Antibody variants against a DUF1507 domain-containing protein

The binder covers a helical surface of a DUF1507 domain-containing protein from Ligilactobacillus. The surface is rich in aspartate and glutamate, interspersed with polar, basic and hydrophobic side chains.

Target sequence: MKQAVTKNDAISALIDSAAGIRRLIGNQKAALCLTECPAFDDVADTRIYGFSCQVRFVVACGLLSQREGDQMVTDLENDLAAIKQEASKRAAQSK

Starting antibody Fv: VH: EVTLKESGPALVKPTQTLTLTCTFSGFSLSTGARGVGWIRQPPGKALEWLANIDYLGNQAYNPSLKNRLTISKDTSKNQVVLTMTNMDPVDTATYYCARDRRGALSVWGQGTMVTVSS VL: DIQMTQSPSSLSASVGDRVTITCLASEDIVKRLAWYQQKPGKAPKLLIYAASSLESGVPSRFSGSGSGTDYTLTISSLQPEDFATYYCQQYNSLPLTFGGGTKVEIK

In silico complex, binder last:
Amino acid sequence: MKQAVTKNDAISALIDSAAGIRRLIGNQKAALCLTECPAFDDVADTRIYGFSCQVRFVVACGLLSQREGDQMVTDLENDLAAIKQEASKRAAQSK
Amino acid sequence: EVTLKESGPALVKPTQTLTLTCTFSGFSLSTGARGVGWIRQPPGKALEWLANIDYLGNQAYNPSLKNRLTISKDTSKNQVVLTMTNMDPVDTATYYCARDRRGALSVWGQGTMVTVSS
Amino acid sequence: DIQMTQSPSSLSASVGDRVTITCLASEDIVKRLAWYQQKPGKAPKLLIYAASSLESGVPSRFSGSGSGTDYTLTISSLQPEDFATYYCQQYNSLPLTFGGGTKVEIK
Repeated sequence: MKQAVTKNDAISALIDSAAGIRRLIGNQKAALCLTECPAFDDVADTRIYGFSCQVRFVVACGLLSQREGDQMVTDLENDLAAIKQEASKRAAQSK
Repeated sequence: EVTLKESGPALVKPTQTLTLTCTFSGFSLSTGARGVGWIRQPPGKALEWLANIDYLGNQAYNPSLKNRLTISKDTSKNQVVLTMTNMDPVDTATYYCARDRRGALSVWGQGTMVTVSS
Repeated sequence: DIQMTQSPSSLSASVGDRVTITCLASEDIVKRLAWYQQKPGKAPKLLIYAASSLESGVPSRFSGSGSGTDYTLTISSLQPEDFATYYCQQYNSLPLTFGGGTKVEIK
């Protein structure tokens, strides 16, 4: 390779991946929460798992510490939970 | 909507092998990033994790019991099976299965009491 | 193995009280912590995951906080149905481990 992947490259890629997940789920939150959000959990679980695999790969490459990686996964999980709570409140109010 | 139910013998003699089946509905182990775990609770005591299996078939075991435990799944039947060998009276407990979401146990079965005695 | 130390082991409280339960992990668990409620003869029920995220259907009087090794479950205004035993559980590393429990009793 002409240029090695830096820690900053890896962090930027993971930030972009997490932002994409937040955007995808945020755009679909109303449809996912029509009846107490059963579809939301399915989509969120799959996306968080995929993200955790990306984090695990970057940690295994030595570009991120285990603690840093774990923090990124937990932050995404909390953010998606907040999106779910917002969507669930709106669905209840529109009834 | 999500339910799990444990089934198996209520009484087991020392040295016998315990086989427990978890039958669940409202979710699948063929899709979605989830698993099923087994937890036990001796009467009046704290909870102890035993084993997990995820939708990809990855197994994890409590290392203090690893030589005694086997976990498997039948995705088409929505079942997970736990086998525990060489039962002893100290293994008397309520055994639960639960839906595992990245280590948090989101929905639990009602539990099944297993007594190990002569 | 990550050891989880819950305190207090029991407490007595009245309806309307603010209740706080503490869980200490033997090492950093990066908010990978769940709280469960268990009533006598019943299975545990998940209240909170990821230290602070409320499970669906759980009343908003329940809240979780903390980071690193120190975590707290708070019930802002205790209700009659909240008298139960509460467990913390870490899922940062295997084996999954639980605290010893906190029994919340009627004063």

H: and L: mark the antibody's heavy and light chains, and residues without a prefix belong to the target. Numbering is sequential along each chain. All structures and binding changes here are computed, not measured. Each mutant is made from and compared with the current lead, initially the starting antibody.

Mutant 1. Does L:K31H show enhanced affinity over the current lead? Prediction: No, greatly diminished. In CDR-L1, L:Lys31 rests against Thr74. The histidine mutant cannot be placed reliably, so its contacts are unknown, but a long, positive side chain may suit this acidic surface better than a mostly neutral ring.

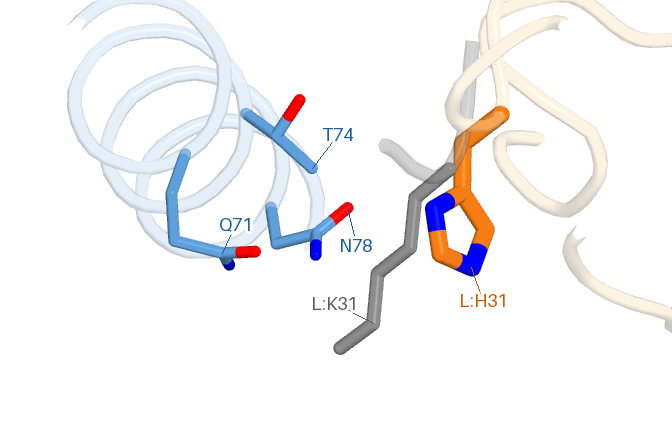
L:K31H near Gln71, Thr74 and Asn78, with the old side chain gray, the new one orange and target residues blue. Throughout, dashed lines are the polar contacts of just the one model drawn; a bond that most other predictions lack is treated as absent in the text.

Mutant 2. What is the expected affinity change for L:A50N? Prediction: A decrease. L:Ala50 in CDR-L2 lies against Glu77 and makes a backbone hydrogen bond to Asn78. The modelled arrangement with asparagine is uncertain; a larger, polar group may fit poorly so close to the helix.

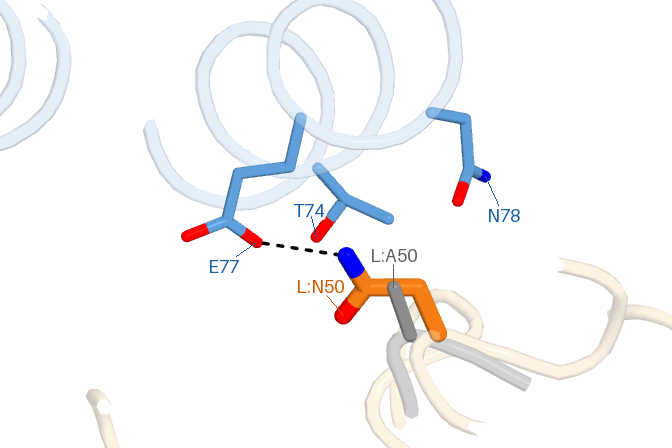
L:A50N beside target Thr74, Glu77 and Asn78.

Mutant 3. Is L:V30K worth synthesizing for tighter binding? Prediction: No, it probably binds far worse. L:Val30 in CDR-L1 nestles against Asp70 and Gln71, with a backbone hydrogen bond to Thr74. Lysine yields no dependable structure. Despite the nearby acid, compact shape seems to matter more here than positive charge.

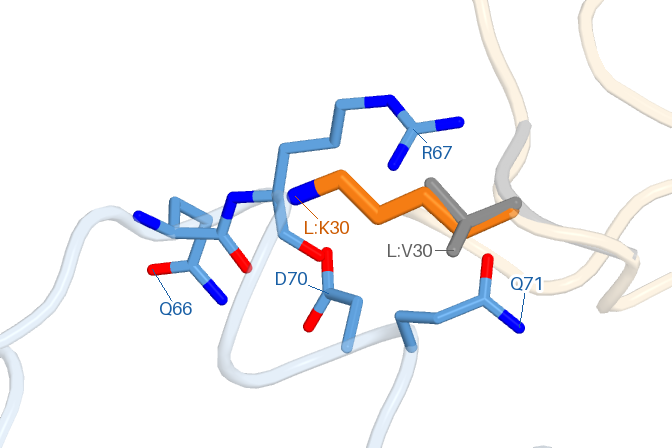
L:V30K laid onto the earlier design's pose, with target Gln66, Arg67, Asp70 and Gln71.

Mutant 4. Does H:R34K impair binding to the target? Prediction: No, binding is left intact. H:Arg34 in CDR-H1 forms salt bridges with Asp42 and Asp45 and also presses against Asp42. Lysine loses that packing but keeps both bridges, suggesting that charge is the main requirement. With no gain, arginine stays.

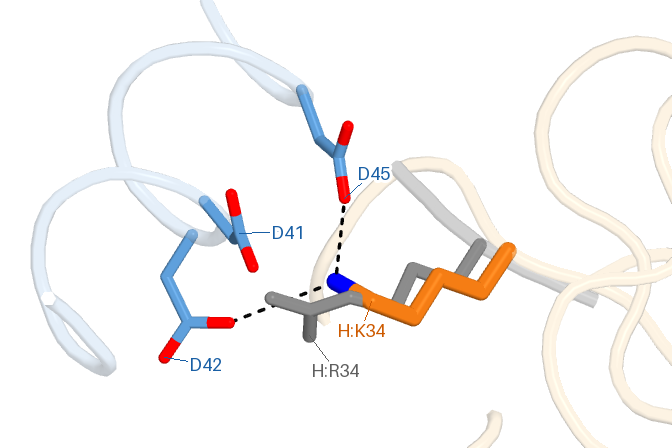
H:R34K with target Asp41, Asp42 and Asp45.

Mutant 5. How does H:G32D alter the interaction with the target? Prediction: The interaction is sharply diminished. H:Gly32 in CDR-H1 only grazes Thr46, and the aspartate's contacts cannot be assigned with confidence. One plausible cause is repulsion, since this loop faces Asp42 and Asp45.

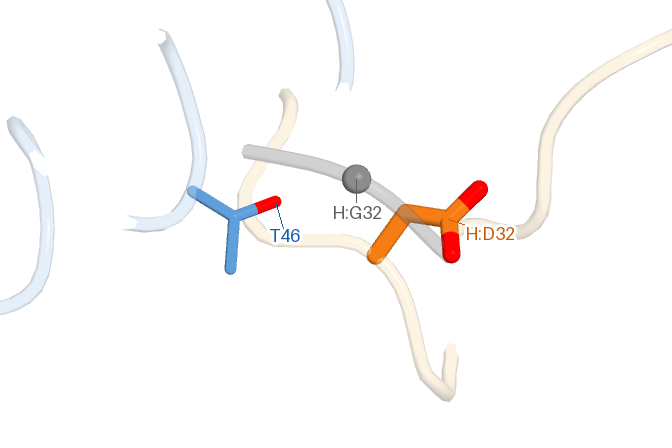
H:G32D beside target Thr46.

Mutant 6. Does L:R32D have higher affinity than the current lead? Prediction: No, much lower. L:Arg32 in CDR-L1 lies along Asp70 and forms a salt bridge with it. No reliable pose emerges for the mutant, but reversing the charge presumably turns that attraction into repulsion.

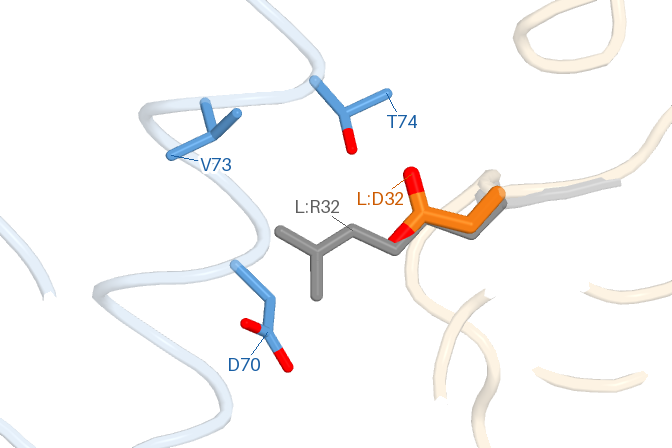
L:R32D superimposed on the earlier design's pose, with target Asp70, Val73 and Thr74.

Mutant 7. What affinity change is expected for H:G32P? Prediction: An increase. Where glycine merely brushes Thr46, proline packs against Tyr49, and nearby H:Arg34 adds packing with Asp45. The ring offers nonpolar surface without aspartate's charge and may also steady the loop. This mutant becomes the current lead.

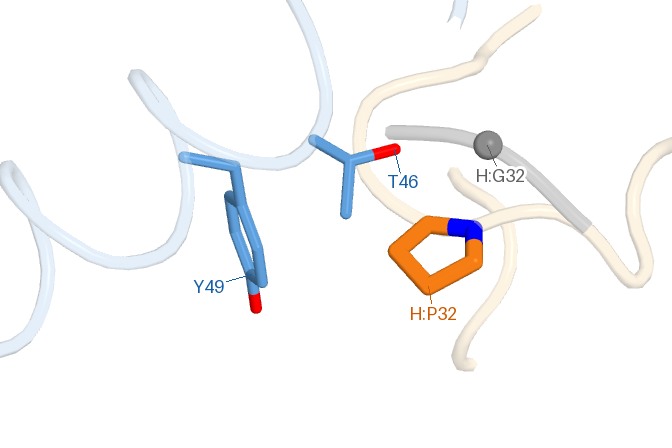
H:G32P with target Thr46 and Tyr49.

Mutant 8. Is H:A60V worth making if the goal is tighter binding? Prediction: Probably not; binding looks unchanged. Neither alanine nor valine at this CDR-H2 position keeps a consistent contact with the target, so the extra bulk apparently has nothing to engage. Alanine is retained.

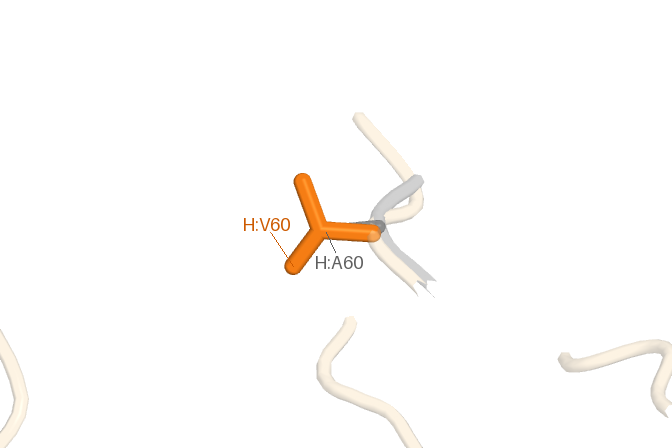
H:A60V, with no target residue close enough to be drawn.

Mutant 9. Does L:S52N impair binding? Prediction: No, it stays about the same. L:Ser52 in CDR-L2 scarcely reaches Asn78. Asparagine forms a hydrogen bond to it, and L:Lys31 gains one too. These bonds may do little more than replace bonds to water, and the change is not carried forward.

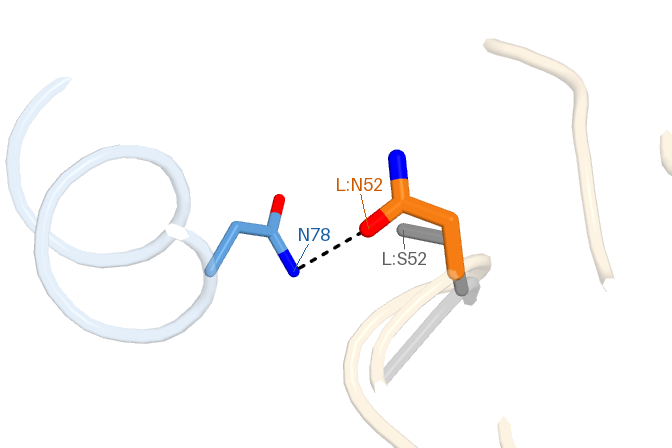
L:S52N beside target Asn78.

Mutant 10. What does L:N92L do to the interaction? Prediction: It leaves it essentially unaltered. L:Asn92 in CDR-L3 makes only glancing contact with Asp70, whereas leucine settles against it. A hydrophobic side chain probably earns little by covering a charged one. The current lead keeps asparagine.

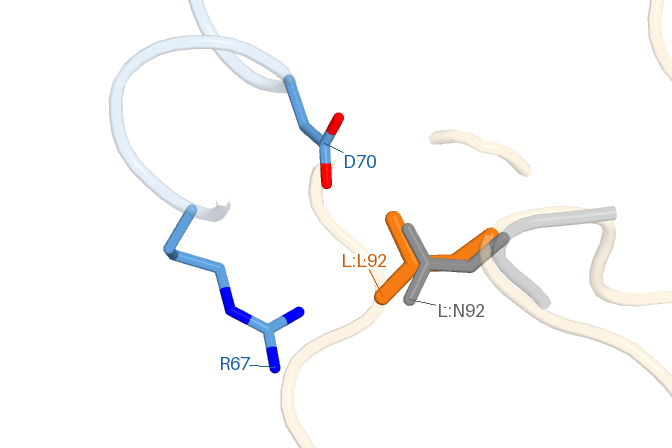
L:N92L near target Arg67 and Asp70.

Mutant 11. Does H:Y55F show enhanced affinity over the current lead? Prediction: Yes, enhanced. In the current lead, H:Tyr55 of CDR-H2 both packs against Tyr49 and hydrogen-bonds to it. Phenylalanine keeps the packing without the bond, while H:Arg34 loses its packing with Asp45. These contacts do not explain the gain, though a ring without a hydroxyl may be less costly to bury. The current lead is now H:G32P/H:Y55F.

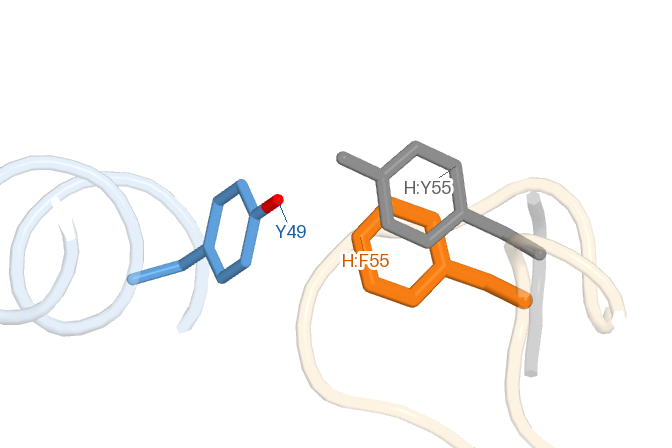
H:Y55F beside target Tyr49.

Mutant 12. What is the expected affinity change for L:S56N? Prediction: None to speak of. In the current lead, L:Ser56 of CDR-L2 is only just in touch with Lys84, and asparagine makes a hydrogen bond to it. A bond to a flexible lysine may be worth little, and serine stays.

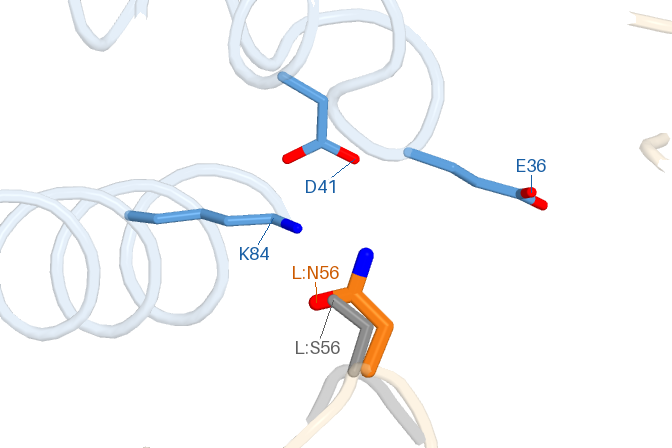
L:S56N with target Glu36, Asp41 and Lys84.

Mutant 13. Is L:R32H worth synthesizing to tighten binding? Prediction: No, it probably binds worse. Histidine preserves arginine's packing against Asp70 and adds a hydrogen bond to Thr74, but the salt bridge disappears. Together with the larger predicted loss for aspartate, this suggests that the position needs positive charge. Arginine is kept.

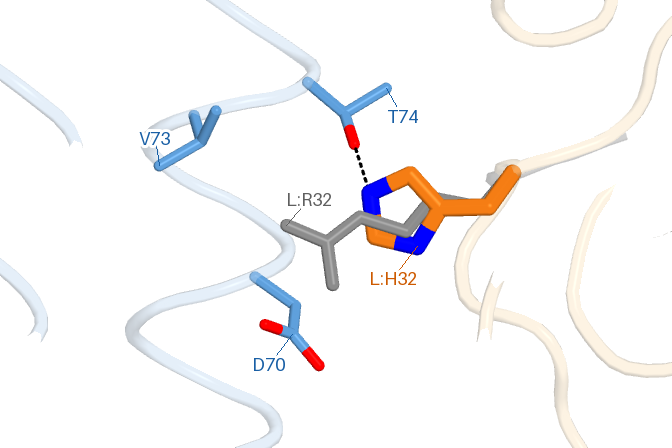
L:R32H near target Asp70, Val73 and Thr74.

Mutant 14. Does H:F55M impair binding to the target? Prediction: Yes, binding is impaired. H:Phe55 sits against Tyr49, whereas methionine holds no lasting contact with the target. Both aromatic residues tried here reach Tyr49, so a rigid ring seems to matter beyond hydrophobicity alone. Phenylalanine remains.

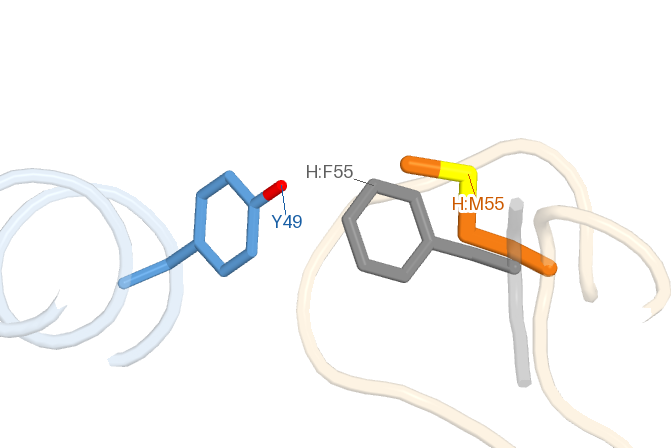
H:F55M beside target Tyr49.

Mutant 15. How does H:R102F alter the interaction? Prediction: The interaction is enhanced. H:Arg102 in CDR-H3 forms salt bridges with Asp45 and Glu77 and leans on Ile48. Phenylalanine gives up both bridges and packs against Asp45, Ile48 and Tyr49. CDR-H1 gains packing as well: H:Pro32 with Thr46, H:Ala33 with Tyr49 and H:Arg34 with Asp45. Meanwhile, H:Arg101 loses its salt bridge to Asp41, and L:Tyr49 and L:Ala50 no longer rest on Glu77. Fuller coverage of the target's Ile48 and Tyr49 patch appears to outweigh these losses, and the change joins the current lead.

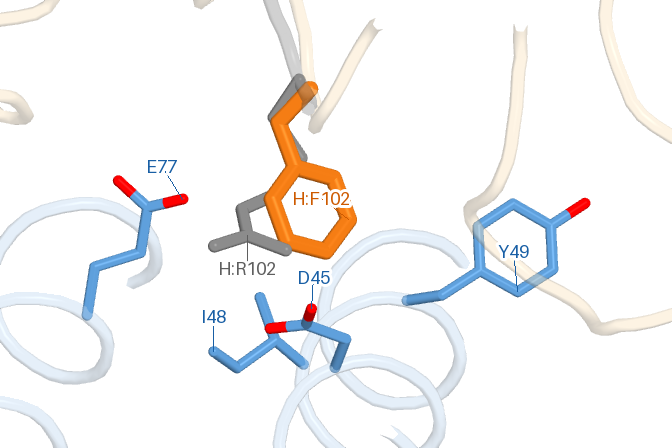
H:R102F with target Asp45, Ile48, Tyr49 and Glu77.

The best design of the series is H:G32P/H:Y55F/H:R102F. It is predicted to bind far better than the starting antibody, with moderate confidence in its modelled interface.

Final sequence: VH: EVTLKESGPALVKPTQTLTLTCTFSGFSLSTPARGVGWIRQPPGKALEWLANIDFLGNQAYNPSLKNRLTISKDTSKNQVVLTMTNMDPVDTATYYCARDRFGALSVWGQGTMVTVSS VL: DIQMTQSPSSLSASVGDRVTITCLASEDIVKRLAWYQQKPGKAPKLLIYAASSLESGVPSRFSGSGSGTDYTLTISSLQPEDFATYYCQQYNSLPLTFGGGTKVEIK

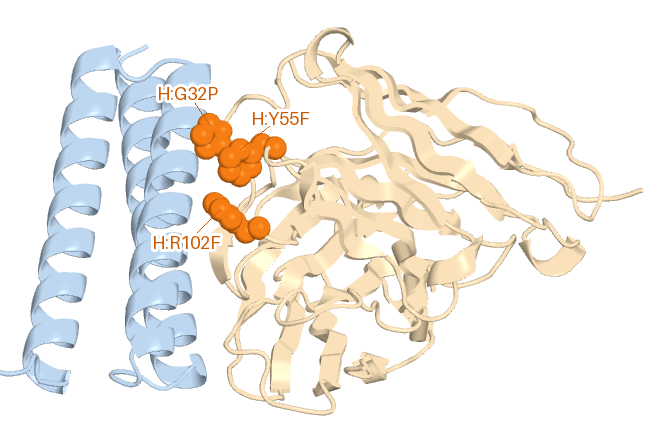
The whole final complex, with the target pale blue, the binder pale orange and the side chains changed by H:G32P/H:Y55F/H:R102F as orange spheres.

What does this target want from a binder? The predictions favor nonpolar packing around Thr46, Ile48 and Tyr49, supplied by H:Pro32, H:Ala33 and the aromatic rings of H:Phe55 and H:Phe102. They favor positive side chains facing the surrounding acids: arginine or lysine at H:34 for Asp42 and Asp45, L:Arg32 for Asp70, and L:Lys31, which pairs with Asp75 in the final model. H:Arg101 and L:Asp28 also form salt bridges, with Asp45 and Arg67 respectively, though neither is varied here. Compact L:Val30 and L:Ala50 suit the places where the light chain lies close to the helix.

The predictions argue against lysine at L:30, asparagine at L:50, aspartate at H:32 or L:32, histidine in place of the basic CDR-L1 residues, and methionine in place of the ring at H:55. Extra hydrogen bonds from CDR-L2, leucine against Asp70 and added bulk away from the target bring no appreciable predicted gain.